# Designing a minibinder against a HicB family antitoxin

The target is a bacterial HicB family antitoxin from a type II toxin-antitoxin system.

Target sequence: MRYVYPVTLVKDEDGEFLATSRDVPEAITSGATESEALQAMSDALGAALAGYVLDQQDVPSPSTPAQGEYLVPVAALVAAKLALRSAMQSEGVNNTELARRLHLSEGAIRRLVDMDHASRMDRVIAALAVLGAGIIIEDQRQTMVAA

Starting binder: SKRGEKMRGILEKVKENLKERLKKFKDKELKKLFEESMDKAIEAVDKAPPEKFKEIFKIVEKALKLKGKISKKKKATEEDYQELRDFIKELESF

A model of the two together, with the target as the first chain:
Amino acid sequence: MRYVYPVTLVKDEDGEFLATSRDVPEAITSGATESEALQAMSDALGAALAGYVLDQQDVPSPSTPAQGEYLVPVAALVAAKLALRSAMQSEGVNNTELARRLHLSEGAIRRLVDMDHASRMDRVIAALAVLGAGIIIEDQRQTMVAA
Amino acid sequence: SKRGEKMRGILEKVKENLKERLKKFKDKELKKLFEESMDKAIEAVDKAPPEKFKEIFKIVEKALKLKGKISKKKKATEEDYQELRDFIKELESF
């Protein structure tokens, strides 16, 4: 899944930008500038999606973006960990089995799948590879969906 | 709950940003009602089951949009105050 969501910014007369997501209603924030609002929204999306995972619910799929919306990715490490948990669920692999395949302790795996733990990206990628999965990294040159 | 903590963290940031923007408001009652709406949203997330979180956040979105509408006017109407009180009442019901 591409963890990149369409976001609406609404500027009020005070110059504040309100950021909302129609796919993830729990992701709401604001900022003094477009850049600040979009950065805060990336963080809010990550936190909201991590909440879905903790409750064992399907992560909302991004909608097709519309003109005037902004495409906002979650942080790369959060996206990779979301992918790892998704691959484990799809393959029916729990922490114990993943630890066995990687020759790691269960404690190491618990940290690897913890959205709040600062893991090394190469460790997350290695775990994905053991499950037959990978990630694709694409740079973003433009955030706004043009006409 | 872990999801509840993350949702509360989002609302705390919304409240902080809103409080900063409300410093421009001269209408003390309106300022109080907006601040109260955020406090009630945080309370609702703390006590409601996770399936209610989307409903709570939609009410918060409506309140923030109302703040934007009032900012475009010279002053709030009685309908604006009543709408904000209704949001607070909805948030209390969780």

All structures and outcomes here are computed predictions, and none has been confirmed by experiment.

## 1. I10Q

Problem: The starting binder has no reliable placement on the target, so its Ile10, in helix 1, has no known partners. What does I10Q do?

Solution: Predicted affinity stays level, and the start is kept. With polar glutamine there is still no settled pose to interpret.

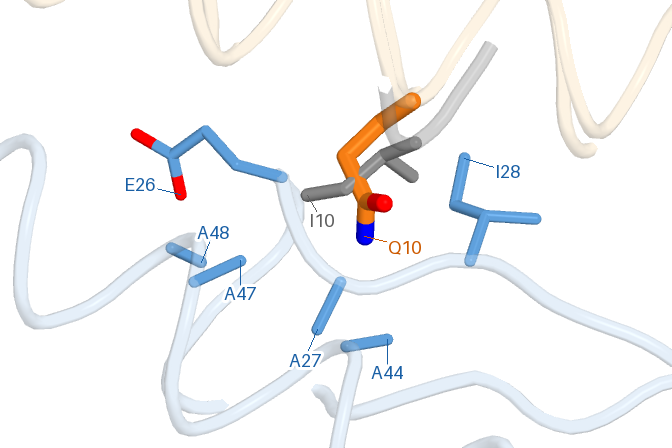
I10Q near target Glu26, Ile28, Ala47 and Ala48, with the old side chain gray, the new one orange and target residues blue. These views use one predicted model apiece and draw its polar contacts as dashes; some don't hold up in repeat predictions, and the text doesn't count them.

## 2. K65L

Problem: Binder Lys65, in helix 3, likewise has no defined contacts. How does K65L fare?

Solution: Predicted affinity rises sharply, making this the best design so far. The binder now docks, with Leu65 against target strand residues Val10 and Leu18. This greasy patch probably welcomes leucine more than a charged lysine.

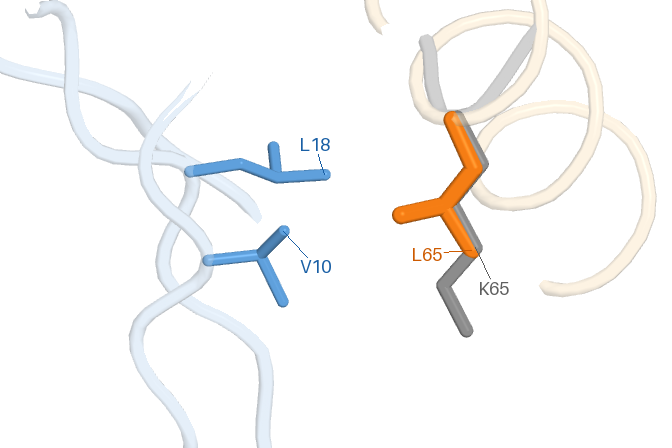
K65L with target Val10 and Leu18.

## 3. S71A

Problem: Binder Ser71, in helix 3, grazes the target's Glu13 and Asp14. What happens with S71A?

Solution: The calculation disfavors the swap, and serine stays. Alanine grazes the same pair, so contacts leave the drop unexplained, though a hydroxyl may suit this acidic loop better.

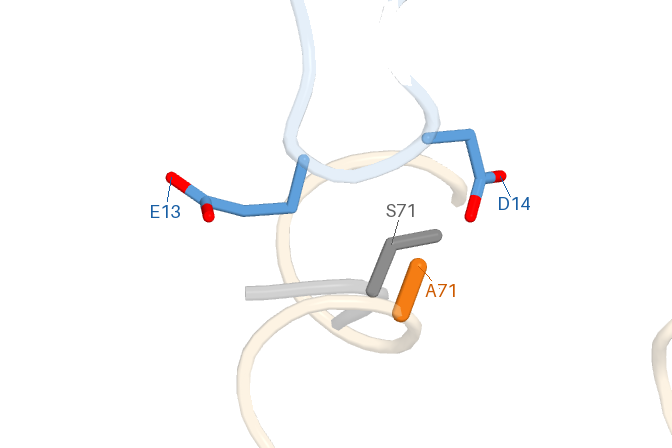
S71A with target Glu13 and Asp14.

## 4. P50E, F53M, F57P and K72L

Problem: In binder helix 3, Pro50 rests on target Asp55, Phe53 skims Glu26, and Phe57 covers Pro25, Glu26 and Ile28. The binder's loop residue Lys72 brushes target Glu13. What follows from swapping all four?

Solution: Predicted affinity falls steeply, and the variant is dropped. No dependable pose remains. Proline at 57 removes an aromatic ring and may disrupt the helix, but no swap is tested alone.

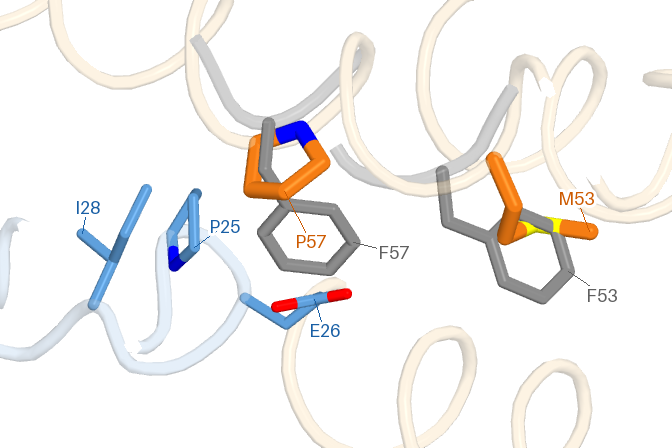
F57P and F53M with target Pro25, Glu26 and Ile28, the variant overlaid on the earlier design's pose.

## 5. N17S

Problem: Binder Asn17, in helix 1, lightly touches target Thr29 and Ser30. Does N17S matter?

Solution: The calculation has no real preference, so asparagine remains. The binder docks differently, with Ser17 against target Pro25 and hydrogen bonded to Glu26. Similar results from different poses suggest the placement is still uncertain.

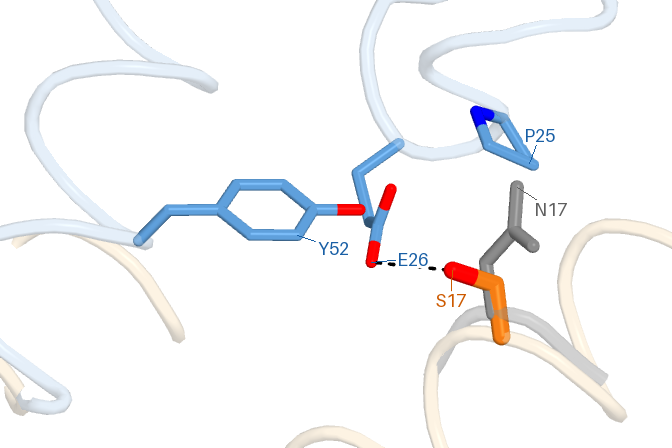
N17S with target Pro25, Glu26 and Tyr52, the old binder overlaid on the new pose.

## 6. R3F and R21T

Problem: In binder helix 1, Arg3 forms salt bridges to target Glu26 and Asp55 and lies along Gly51 and Tyr52. The binder's Arg21 bridges to target Asp12 and Glu16. How do R3F and R21T perform together?

Solution: The pair is strongly disfavored by the calculation and discarded. Phe3 still meets target Gly51 and Asp55, and Thr21 meets Glu16, but their salt bridges are gone. Binder Lys58 also leaves target Pro25. Lost charge pairing is the likely cost, though its split between the swaps is unknown.

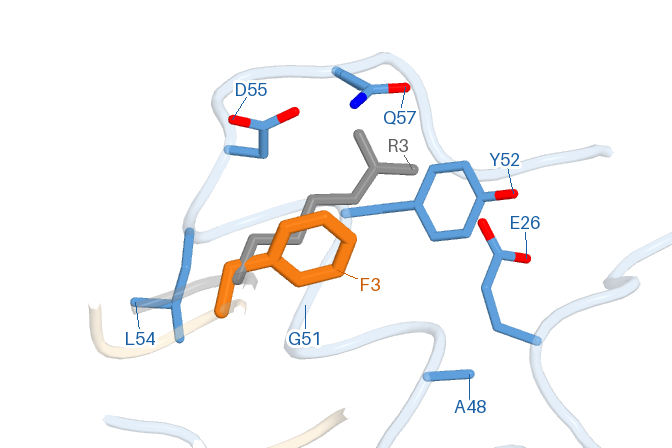
R3F with target Glu26, Gly51, Tyr52 and Asp55.

## 7. F53Y

Problem: Binder Phe53, in helix 3, only just reaches target Glu26. What does adding a hydroxyl through F53Y do?

Solution: Predicted affinity rises, and this becomes the best design so far. Tyr53 remains marginal to target Glu26, while binder Lys67 loses a salt bridge to target Asp14. The contacts don't account for the gain.

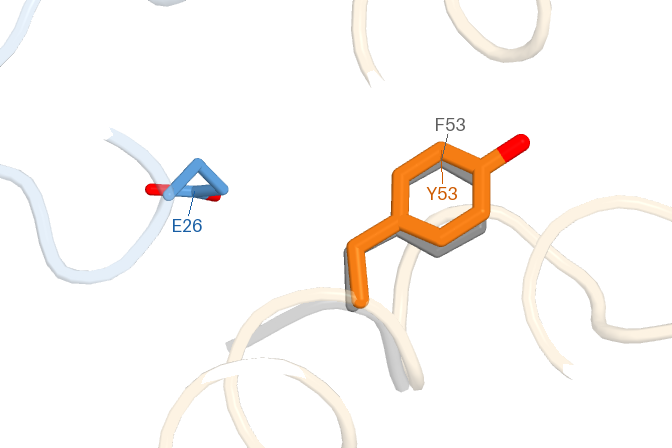
F53Y with target Glu26.

## 8. F57Y and K67A

Problem: In helix 3, binder Phe57 sits on target Pro25, Glu26 and Ile28, and binder Lys67 pairs with target Asp12. What comes of F57Y with K67A?

Solution: A large fall in predicted affinity rules the variant out. Tyr57 keeps the same partners, but Ala67 has no lasting contact. Binder Lys24 and Ser71 engage target Asp14, while binder Arg21 loses its bridge to target Glu16, and binder Lys58 and Val60 leave target Pro25 and Ile28. The missing charge or the added hydroxyl could be responsible.

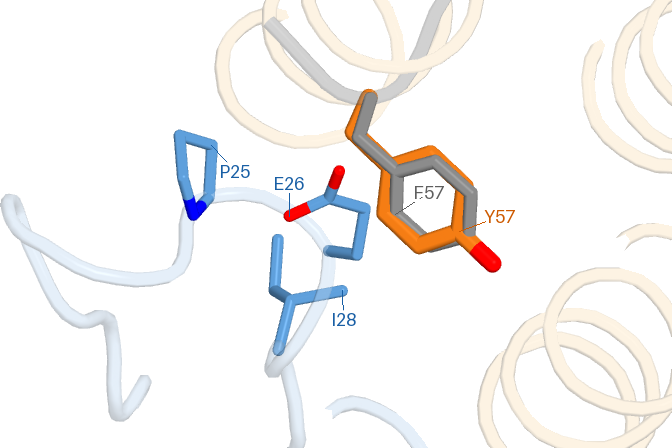
F57Y with target Pro25, Glu26 and Ile28.

## 9. K2R, R3G, F57K and E61D

Problem: Binder Lys2 leans on target Leu54, and binder Arg3 bridges to target Glu26 and Asp55. In helix 3, Phe57 covers the target's Pro25, Glu26 and Ile28, while Glu61 meets its Thr20. What is the effect of these four swaps?

Solution: The calculation disfavors them heavily, and none is kept. The binder no longer docks reliably, plausibly because Arg3's charge and Phe57's ring disappear together.

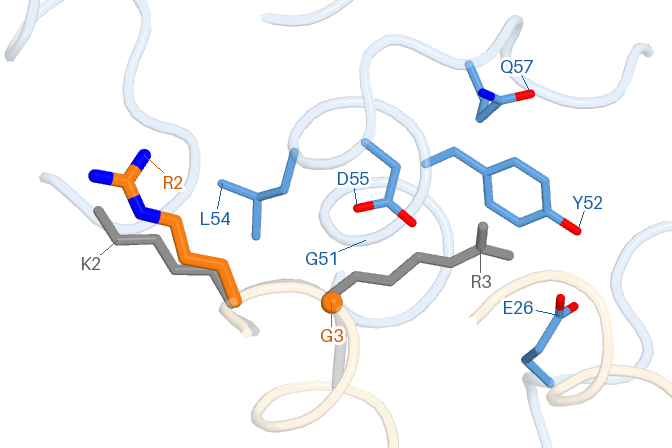
R3G and K2R with target Glu26, Leu54 and Asp55, the variant overlaid on the earlier design's pose.

## 10. K2R and K72R

Problem: Binder Lys2, in helix 1, contacts target Leu54, and the binder's loop residue Lys72 contacts target Glu13. What if both become arginine?

Solution: Predicted affinity drops a long way, so the lysines stay. Both arginines keep those partners, and binder Lys67 even gains a salt bridge to target Asp14. Nothing in these contacts explains the loss.

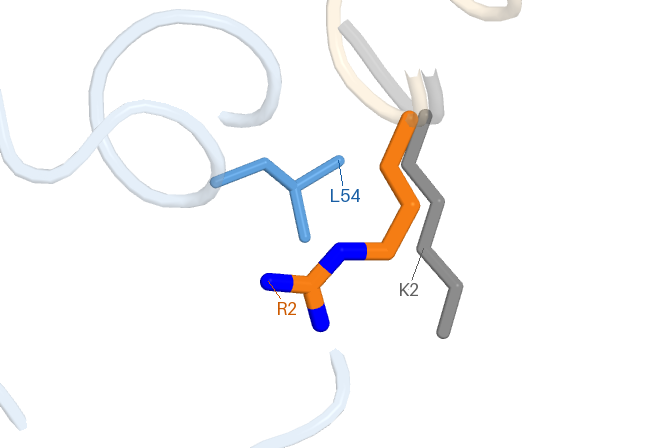
K2R with target Leu54.

## 11. N17R and E61K

Problem: Binder Asn17 grazes target Thr29 and Ser30, while binder Glu61 rests on target Thr20. How does N17R with E61K compare?

Solution: The calculation favors the pair, which joins the best design so far. Arg17 just brushes target Ser30, and Lys61 still meets Thr20. With contacts so similar, added positive charge facing an acidic surface is a possible reason, but neither swap is isolated.

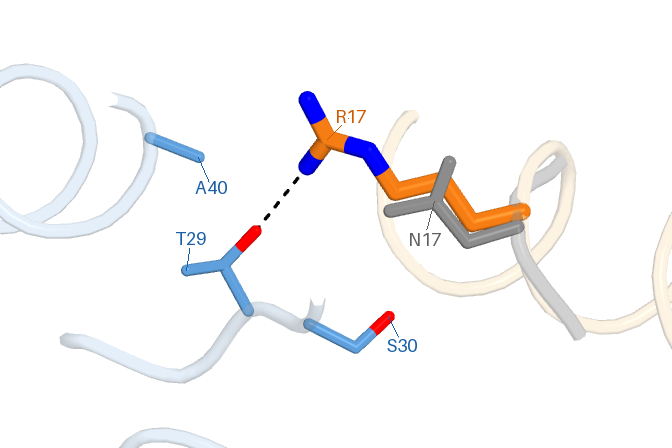
N17R with target Thr29, Ser30 and Ala40.

## 12. E36K and P50Y

Problem: Binder Glu36, in helix 2, has no consistent target partner, and binder Pro50 rests on target Asp55. What do E36K and P50Y bring?

Solution: Predicted affinity is essentially unchanged, and neither is adopted. Lys36 stays clear of the target. Tyr50 packs against and hydrogen bonds to target Gln57, and binder Arg17 hydrogen bonds to target Ser30. These gains may merely offset the lost Asp55 contact.

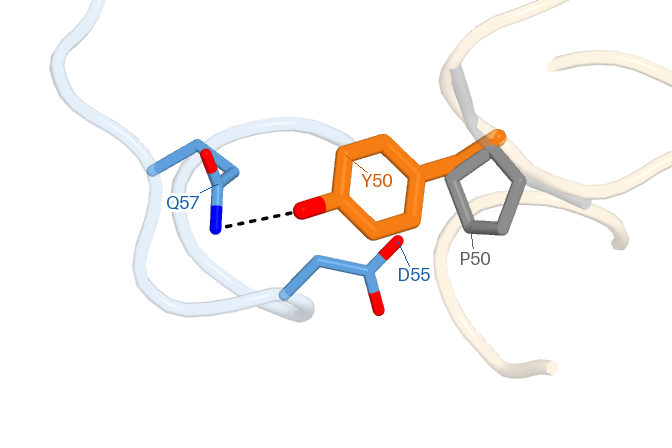
P50Y with target Asp55 and Gln57.

## 13. F25W, D46L, K58E and I70V

Problem: The binder's loop residue Phe25 skims target Asp14, and its Lys58, in helix 3, touches target Pro25. Binder Asp46 (helix 2) and Ile70 (helix 3) make no regular target contact. Where do these four swaps lead?

Solution: Predicted affinity climbs, and all four enter the best design so far. Trp25 still skims target Asp14, while Leu46, Glu58 and Val70 have no persistent target partners. Binder Arg17 gains target Ala32, and binder Lys6 loses target Gly51. The benefit may be indirect and can't be assigned to one swap.

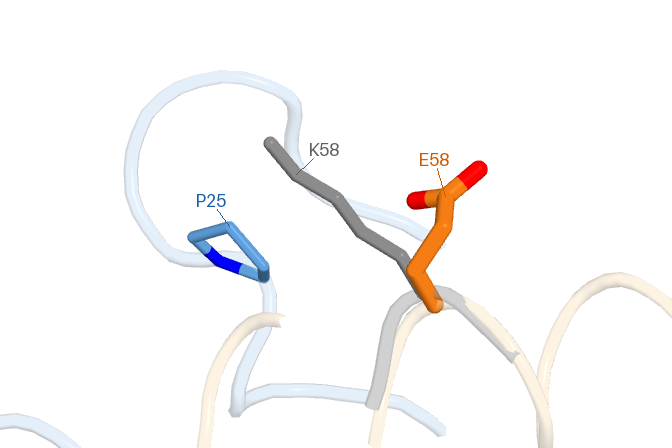
K58E with target Pro25.

## 14. R21K and L64R

Problem: Binder Arg21 pairs with target Glu16 and hydrogen bonds to the backbone of Asp14. Binder Leu64, in helix 3, lies on target Leu18. How do R21K and L64R fare?

Solution: The calculation is indifferent, so the best design so far stands. Lys21 only packs against target Glu16, while Arg64 bridges to it and retains Leu18. Binder Arg17 trades its Glu16 bridge and its Gly31 and Ala32 contacts for a hydrogen bond to the target's Ser30 backbone. Binder Lys6 gains target Ala50. The exchanges seem to cancel.

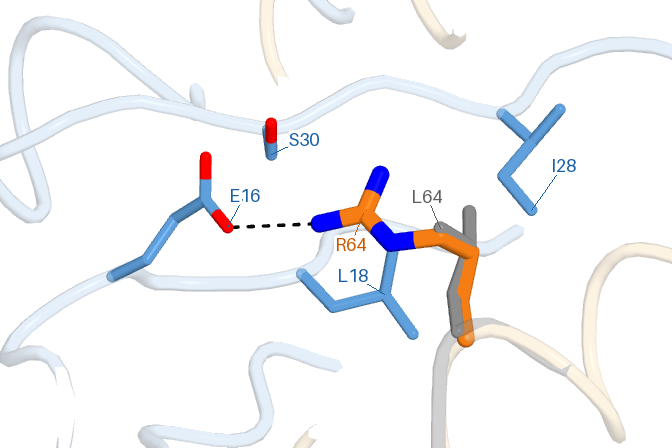
L64R with target Glu16, Leu18, Ile28 and Ser30.

## 15. R3L

Problem: Binder Arg3 bridges to target Glu26 and Asp55 and lies against Gly51 and Tyr52. What does R3L do alone?

Solution: Predicted affinity falls, and arginine is retained. Leu3 touches target Gly51 and Asp55 but cannot form salt bridges. Binder Lys54 picks up target Glu26 and Tyr52, and binder Arg17 exchanges target Ala32 for the Ser30 backbone, apparently without compensating. This acidic spot probably needs a positive side chain.

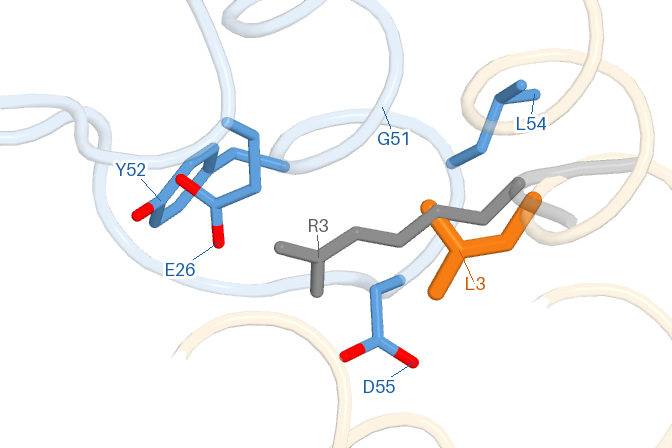
R3L with target Glu26, Gly51, Tyr52 and Asp55.

## What this target wants

The best design overall is variant 13, carrying N17R, F25W, D46L, F53Y, K58E, E61K, K65L and I70V. Its modelled interface is confident, and its predicted affinity is far above the start's.

Final binder: SKRGEKMRGILEKVKERLKERLKKWKDKELKKLFEESMDKAIEAVLKAPPEKYKEIFEIVKKALLLKGKVSKKKKATEEDYQELRDFIKELESF

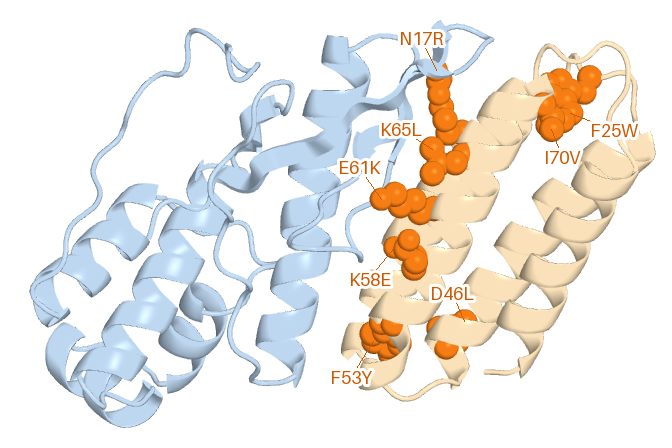
The final complex, with the target pale blue, the binder pale orange and side chains that differ from the start as orange spheres.

The predictions favor hydrophobic contacts from binder helices 1 and 3. The clearest case is Leu65 on target Val10 and Leu18. Binder Leu64 also covers target Leu18, binder Val14, Phe57 and Val60 gather around target Ile28, and binder Ile10 meets target Ala47 and Ala48.

Around these, the predictions favor positive side chains facing the target's acids. Binder Arg3, the best supported, pairs with target Glu26 and Asp55. Binder Arg17 and Arg21 pair with target Glu16, Lys67 with Asp12, and Lys6 with Asp116. Tyrosine at binder position 53 and serine at 71 are also preferred, for less clear reasons.

The calculation argues against lysine at binder position 65, an uncharged residue at 3, and arginine at 2 and 72 together. Replacing Phe57 also looks risky, although every such variant carried other swaps.